# Shaping a nanobody against a DUF551 domain-containing protein

The target, a DUF551 domain-containing protein: MSEYQNGYRPMSEAPRDGTQIQVARYNGCGWEYDVVWWTVHSKYPWSSEGNAYVDDRFDAWRHLQPPYEVSE

The starting nanobody: QVQLQESGGGLVQPGGSLRLSCSASGSISNNYIVGWYRQALGKQRELVANIYPDGETTYIDSVKGRFTISRDNAKNMVYLQMNSLKPEDTAVYFCNAVKVDGDIIRLDEQYWGQGTQVTVSS

The site has two parts. The binder's CDR2 faces a target loop running from His41 to Tyr44. Its CDR3 lies along the target's short Asn51–Tyr53 strand and reaches the flanking loop residues Gly50, Val54 and Arg57. Numbering is sequential along each chain rather than by an antibody scheme, and every swap is in the binder.

All structures and outcomes here are computed predictions, and none has been confirmed by experiment. Each design is built on the running best, initially the starting nanobody, and compared with it.

## Contacts across the CDR loops

Suppose a colleague expects T58M with L107M to bind more poorly than the running best. Do you agree? Predicted binding is in fact comparable, so neither swap is kept. Binder Met58 trades a hydrogen bond to the target's His41 backbone for packing on His41 and Ser42. Binder Met107 keeps leucine's contacts, including a backbone hydrogen bond to target Gly50.

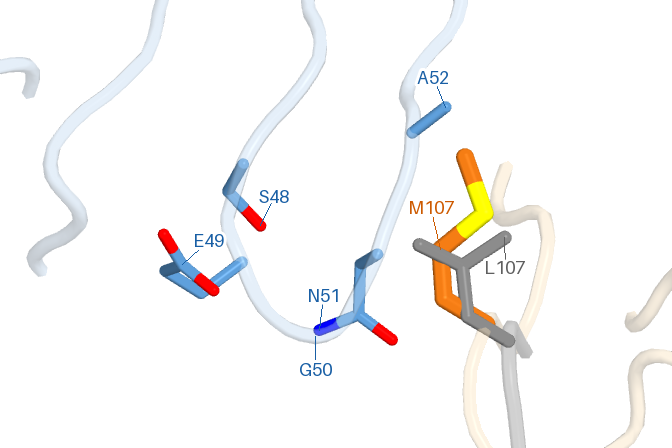
L107M near target Gly50 and Asn51, with the old side chain gray, the new one orange and the target's residues blue. Throughout, dashed lines are the polar contacts of just the one model drawn; some don't hold up in repeat predictions, and the text doesn't count them.

How should Y59D with I105L rank against the running best? Above it, by prediction, and both swaps carry forward. Binder residue 59 still bonds through its backbone to target His41, and Leu105 still packs on target Tyr44 and Ala52, while binder Val100 eases off Tyr44. These contacts do not explain the gain.

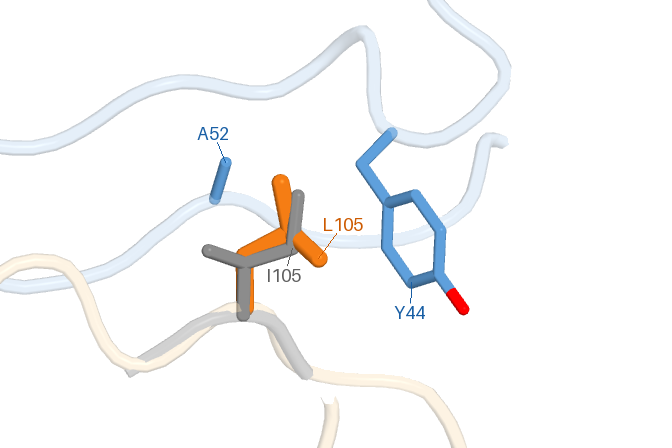
I105L beside target Tyr44 and Ala52.

Which should bind more strongly, D54E or the running best? Neither, as they look equivalent in the prediction. Both acids form a salt bridge with target Lys43, whose flexible side chain presumably accommodates the extra length. Binder Asp54 stays.

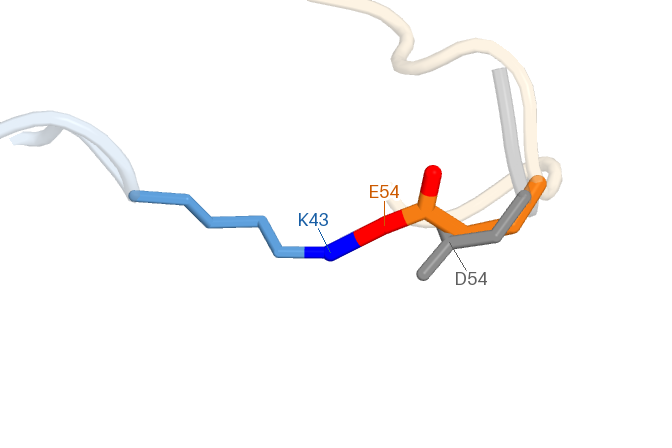
D54E beside target Lys43.

Would a colleague be right to expect weaker binding from I33V in CDR1? No, it is predicted to bind more strongly and becomes the running best. The smaller valine only grazes target Tyr44, where isoleucine packed, while binder Thr58 gains packing on target His41. Removing a carbon may let the binder settle more comfortably.

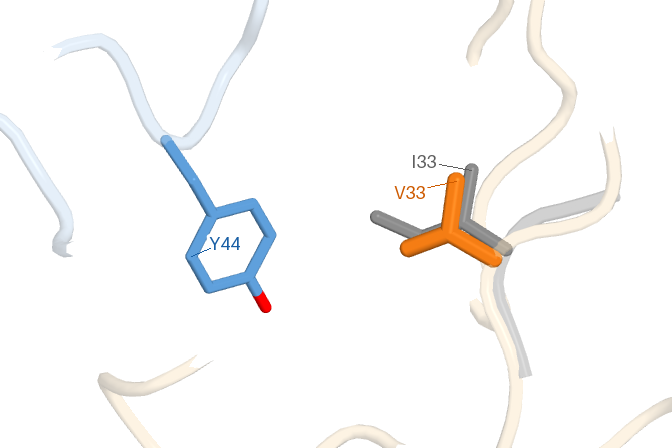
I33V near target Tyr44.

Where does L107P rank? Its predicted binding falls below the running best. Proline loses the backbone hydrogen bond to target Gly50 and most of the packing on Gly50 and Asn51, although binder Val100 regains target Tyr44. Proline has no amide hydrogen and restricts the backbone, which probably suits this pairing badly.

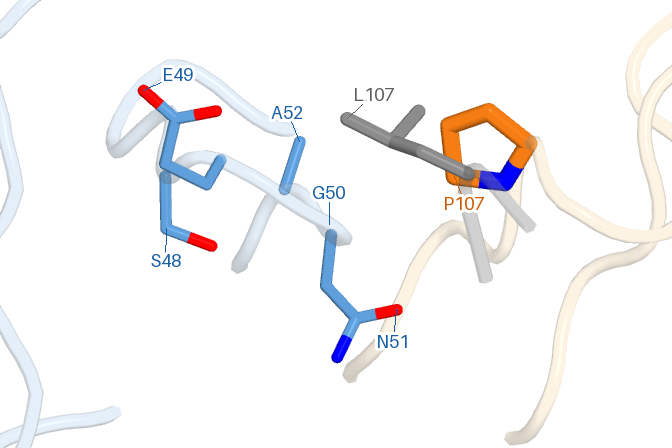
L107P near target Gly50 and Asn51.

Which comes out ahead, the running best or a design with N30S, E56R and L105P? The running best, by a wide predicted margin, and the variant has no reliable pose. Binder Asn30 had no steady contact, but arginine replaces an acid paired with target Lys43, and proline interrupts a backbone pairing with target Ala52. Either could be harmful.

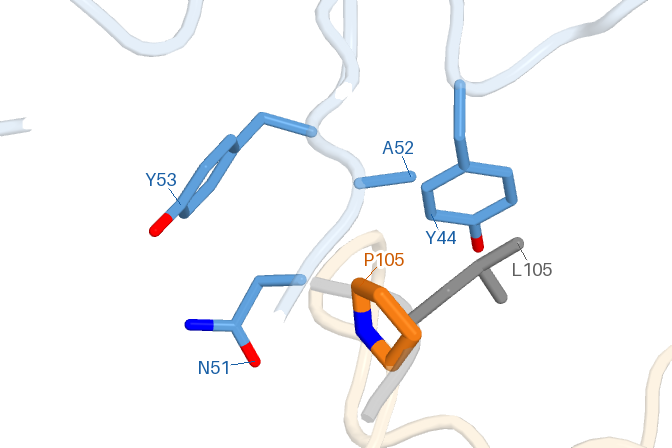
L105P laid onto the earlier design's pose, near target Tyr44 and Ala52.

If a colleague says Y52S binds more poorly, is that so? Yes, the prediction is far worse. Binder Tyr52 packed on target Lys43 and Tyr44 and hydrogen-bonded to the Lys43 backbone, whereas serine makes no steady contact. Binder Glu56 and Asp59 also lose their hold, despite new Thr58 packing on target Ser42. The tyrosine appears to brace CDR2 against this loop.

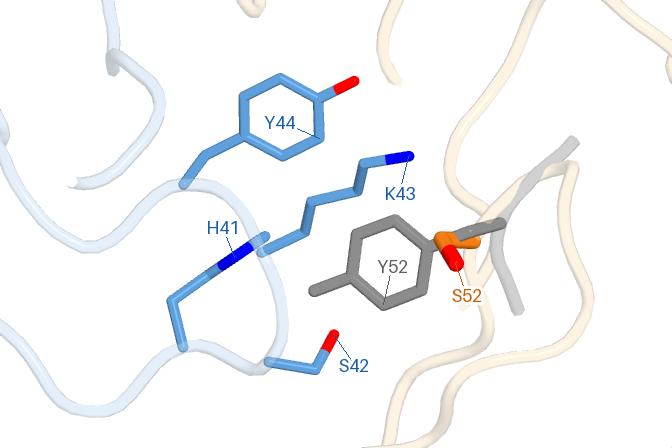
Y52S facing the target loop from His41 to Tyr44.

## CDR3 along the target strand

How should I104T with L105P be ranked? Far below the running best in predicted binding, with no dependable pose. Threonine offers less nonpolar surface than binder Ile104, which packed on target Asn51, Tyr53 and Arg57. Proline at 105 is a suspect again, though this design cannot separate the two.

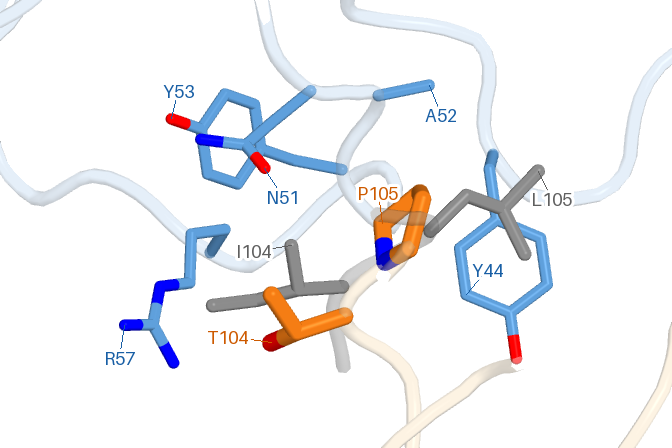
I104T and L105P laid onto the earlier design's pose, near target Tyr44, Ala52, Tyr53 and Arg57.

Which is favored, the running best or K99R with L107F and E109D? The variant is predicted to be stronger, and all three swaps carry forward. Binder Phe107 keeps the backbone bond to target Gly50 and extends its packing from Gly50 and Asn51 to Ala52. The broad ring is a plausible cause, but binder residues 99 and 109 could contribute without steadily touching the target.

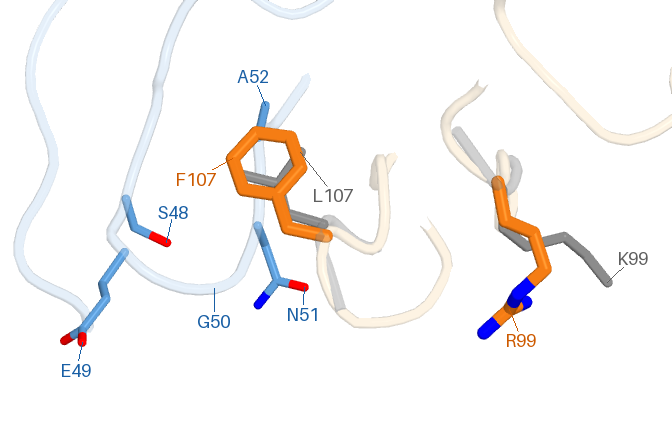
L107F and K99R, with target Gly50, Asn51 and Ala52.

Is a colleague right that I104Y, L105M and R106S together weaken binding? Yes, according to the prediction. Binder Tyr104 packs on target Asn51 and Tyr53 but loses Arg57. Binder Met105 keeps leucine's contacts, residue 106 stays peripheral, and Val100 returns to target Tyr44. A poorer fit at 104 is one possible reading.

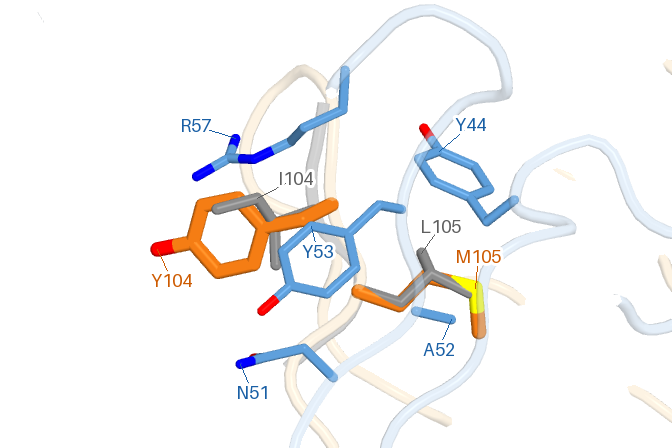
I104Y and L105M near target Tyr44, Asn51, Tyr53 and Arg57.

Where would you place V100H with L105I? The prediction puts it below the running best. Binder His100 adds a hydrogen bond and packing to target Tyr44, and Ile105 touches the same residues as leucine. Added contacts therefore need not help. Burying a polar ring may carry a cost, or leucine may simply fit better.

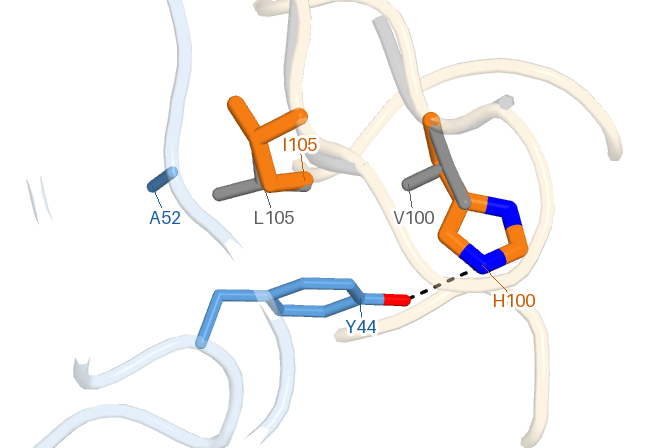
V100H and L105I near target Tyr44 and Ala52.

## Backbone and side chains on both halves of the site

Which looks stronger, the reversion D59Y or the running best? They look equivalent in predicted binding, so binder Asp59 stays. Both residues bond to target His41 through the backbone, which likely makes the side chain unimportant. This hints that I105L drove the earlier gain when paired with Y59D.

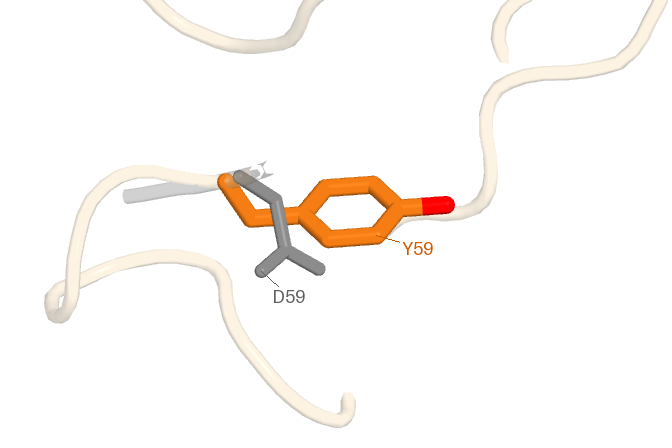
D59Y, with no target residue close enough to be drawn.

Would you side with a colleague who expects L105G to bind more poorly? The prediction does, by a large margin. Packing on target Tyr44 and Ala52 disappears along with the Ala52 backbone bond, and the binder takes a different pose in which Gly105 bonds to target Tyr53. Leucine's nonpolar side chain seems to hold CDR3 in register.

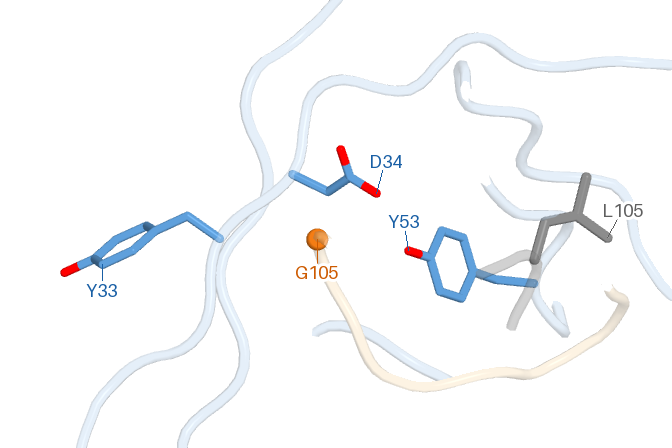
L105G with the old binder laid onto the new pose, near target Tyr33, Asp34 and Tyr53.

How should D54L with D103A rank? Level with the running best in predicted binding, so neither is kept. The binder gives up salt bridges to target Lys43 and Arg57, while Ala103 retains the backbone bond and packing with target Val54. Both bridges seem dispensable, perhaps because water competes for such charges.

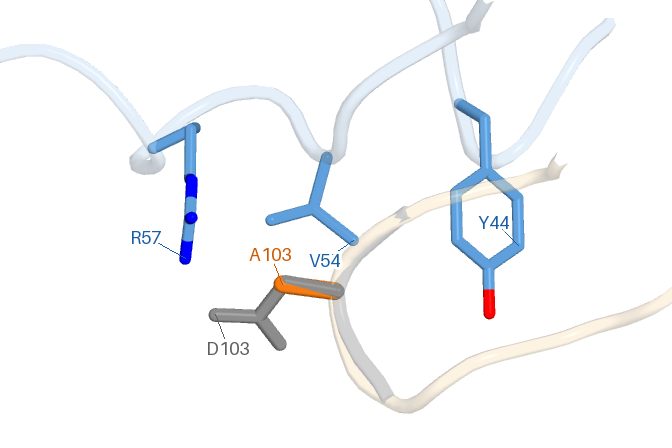
D103A near target Val54 and Arg57.

Which ranks higher, the running best or Y52W with D103M and F107L? The running best is predicted to bind far more strongly. Binder Trp52 still packs on target Lys43 and Tyr44 but loses the hydrogen bond, and Thr58 stops packing on target His41. Binder Met103 replaces its salt bridge with packing on target Asp56 and Arg57, Leu107 keeps phenylalanine's contacts, and Asp108 gains a backbone bond to target Gly50. The change at 52 is suspicious but not isolated.

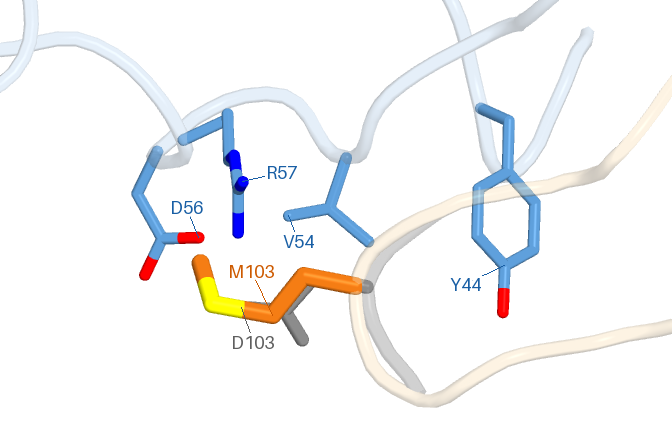
D103M near target Val54, Asp56 and Arg57.

Is a colleague's forecast of weaker binding for I104E borne out? Yes, predicted binding drops. Glutamate gains a hydrogen bond to target Asn51 and a salt bridge to Arg57, but now packs only on Tyr53. Meanwhile binder Asp103 loses its own Arg57 bridge, and Gly102 loses its bond to target Tyr44. The new polar contacts apparently cannot replace isoleucine's nonpolar fit.

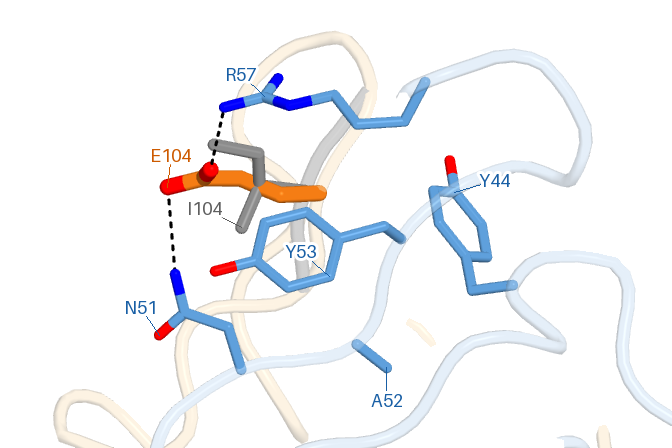
I104E near target Asn51, Tyr53 and Arg57.

How does L105P rank on its own? Far below the running best in the prediction, with no trustworthy pose. Proline probably breaks both the backbone pairing with target Ala52 and the packing on Tyr44. This swap alone could account for the two earlier collapses that included it.

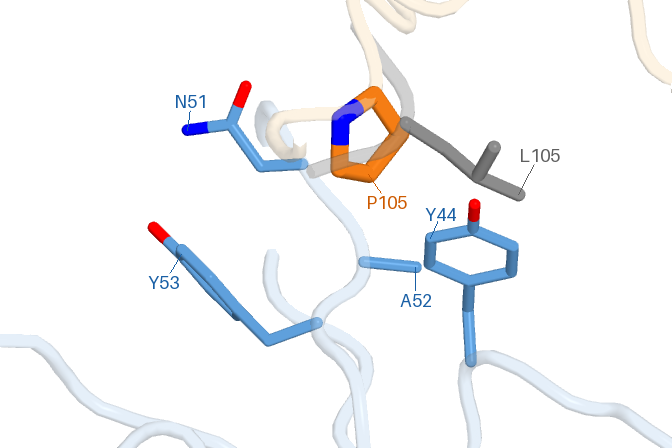
L105P alone, laid onto the earlier design's pose near target Tyr44 and Ala52.

## The binder's residue 52 and the target's Lys43 loop

Which should bind more strongly, Y52W with I104W or the running best? The running best, by a large predicted margin. Binder Trp52 extends its packing to target Ser42 but lacks the bond to the Lys43 backbone. Binder Trp104, like tyrosine there, loses target Arg57, while Val100 regains target Tyr44. Either bulky ring may fit poorly.

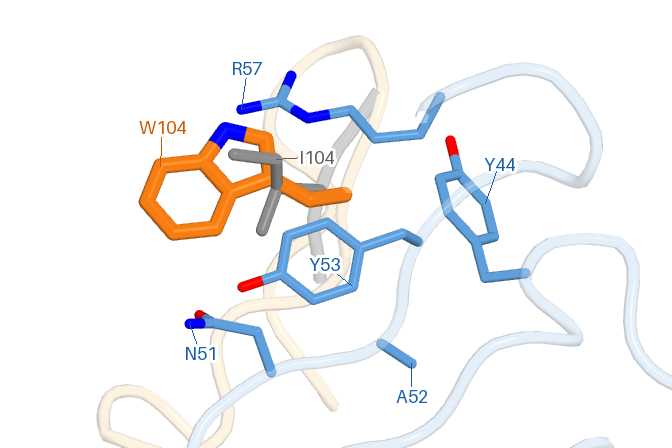
I104W near target Asn51, Tyr53 and Arg57.

Do you share a colleague's view that N50G with Y52F binds more poorly? The prediction agrees. Binder Phe52 keeps the packing but has no hydroxyl for the target's Lys43 backbone. Binder Gly50 gives up a slight touch on target His41, which also loses Asp59, Ile60 and the packing from Thr58. The missing hydroxyl may loosen CDR2, though the glycine could too.

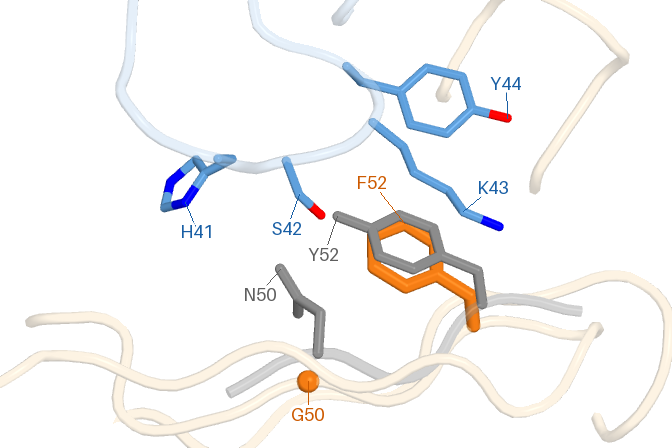
Y52F and N50G facing the target loop from His41 to Tyr44.

## What the target wants

The best design overall carries I33V, Y59D, K99R, I105L, L107F and E109D. It is predicted to bind far better than the starting nanobody, with a confidently modelled interface.

Its sequence: QVQLQESGGGLVQPGGSLRLSCSASGSISNNYVVGWYRQALGKQRELVANIYPDGETTDIDSVKGRFTISRDNAKNMVYLQMNSLKPEDTAVYFCNAVRVDGDILRFDDQYWGQGTQVTVSS

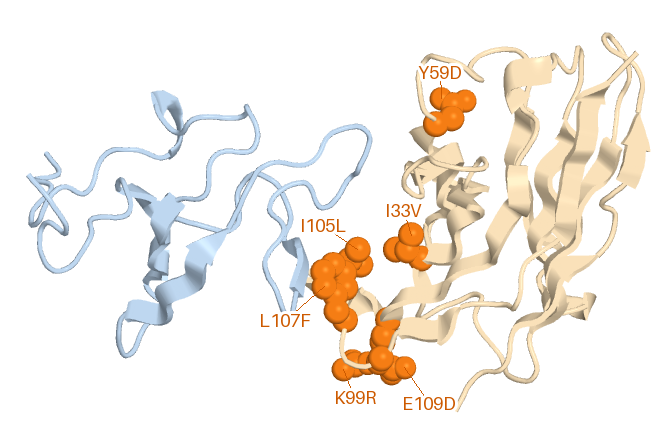
The whole final complex, with the target pale blue, the binder pale orange and the side chains that differ from the start as orange spheres.

The predictions favor a CDR3 whose backbone pairs with target Gly50, Ala52 and Val54, supported by nonpolar side chains. On the binder, that means isoleucine at 104 against target Asn51, Tyr53 and Arg57, and leucine at 105 against target Tyr44 and Ala52. Position 107 suits a hydrophobic residue, with phenylalanine in the best design.

On the other half of the site, the predictions favor tyrosine at binder position 52, offering both a ring and a hydroxyl to the target's Lys43 loop, and valine over isoleucine at 33. Binder position 59 accepts either residue tried, and the acids at 54 and 103 appear optional.

They argue against proline at binder positions 105 and 107, glycine at 105, glutamate at 104 and serine at 52. Large aromatics at 104, and tryptophan or phenylalanine at 52, also look unpromising, though they appear only alongside other swaps.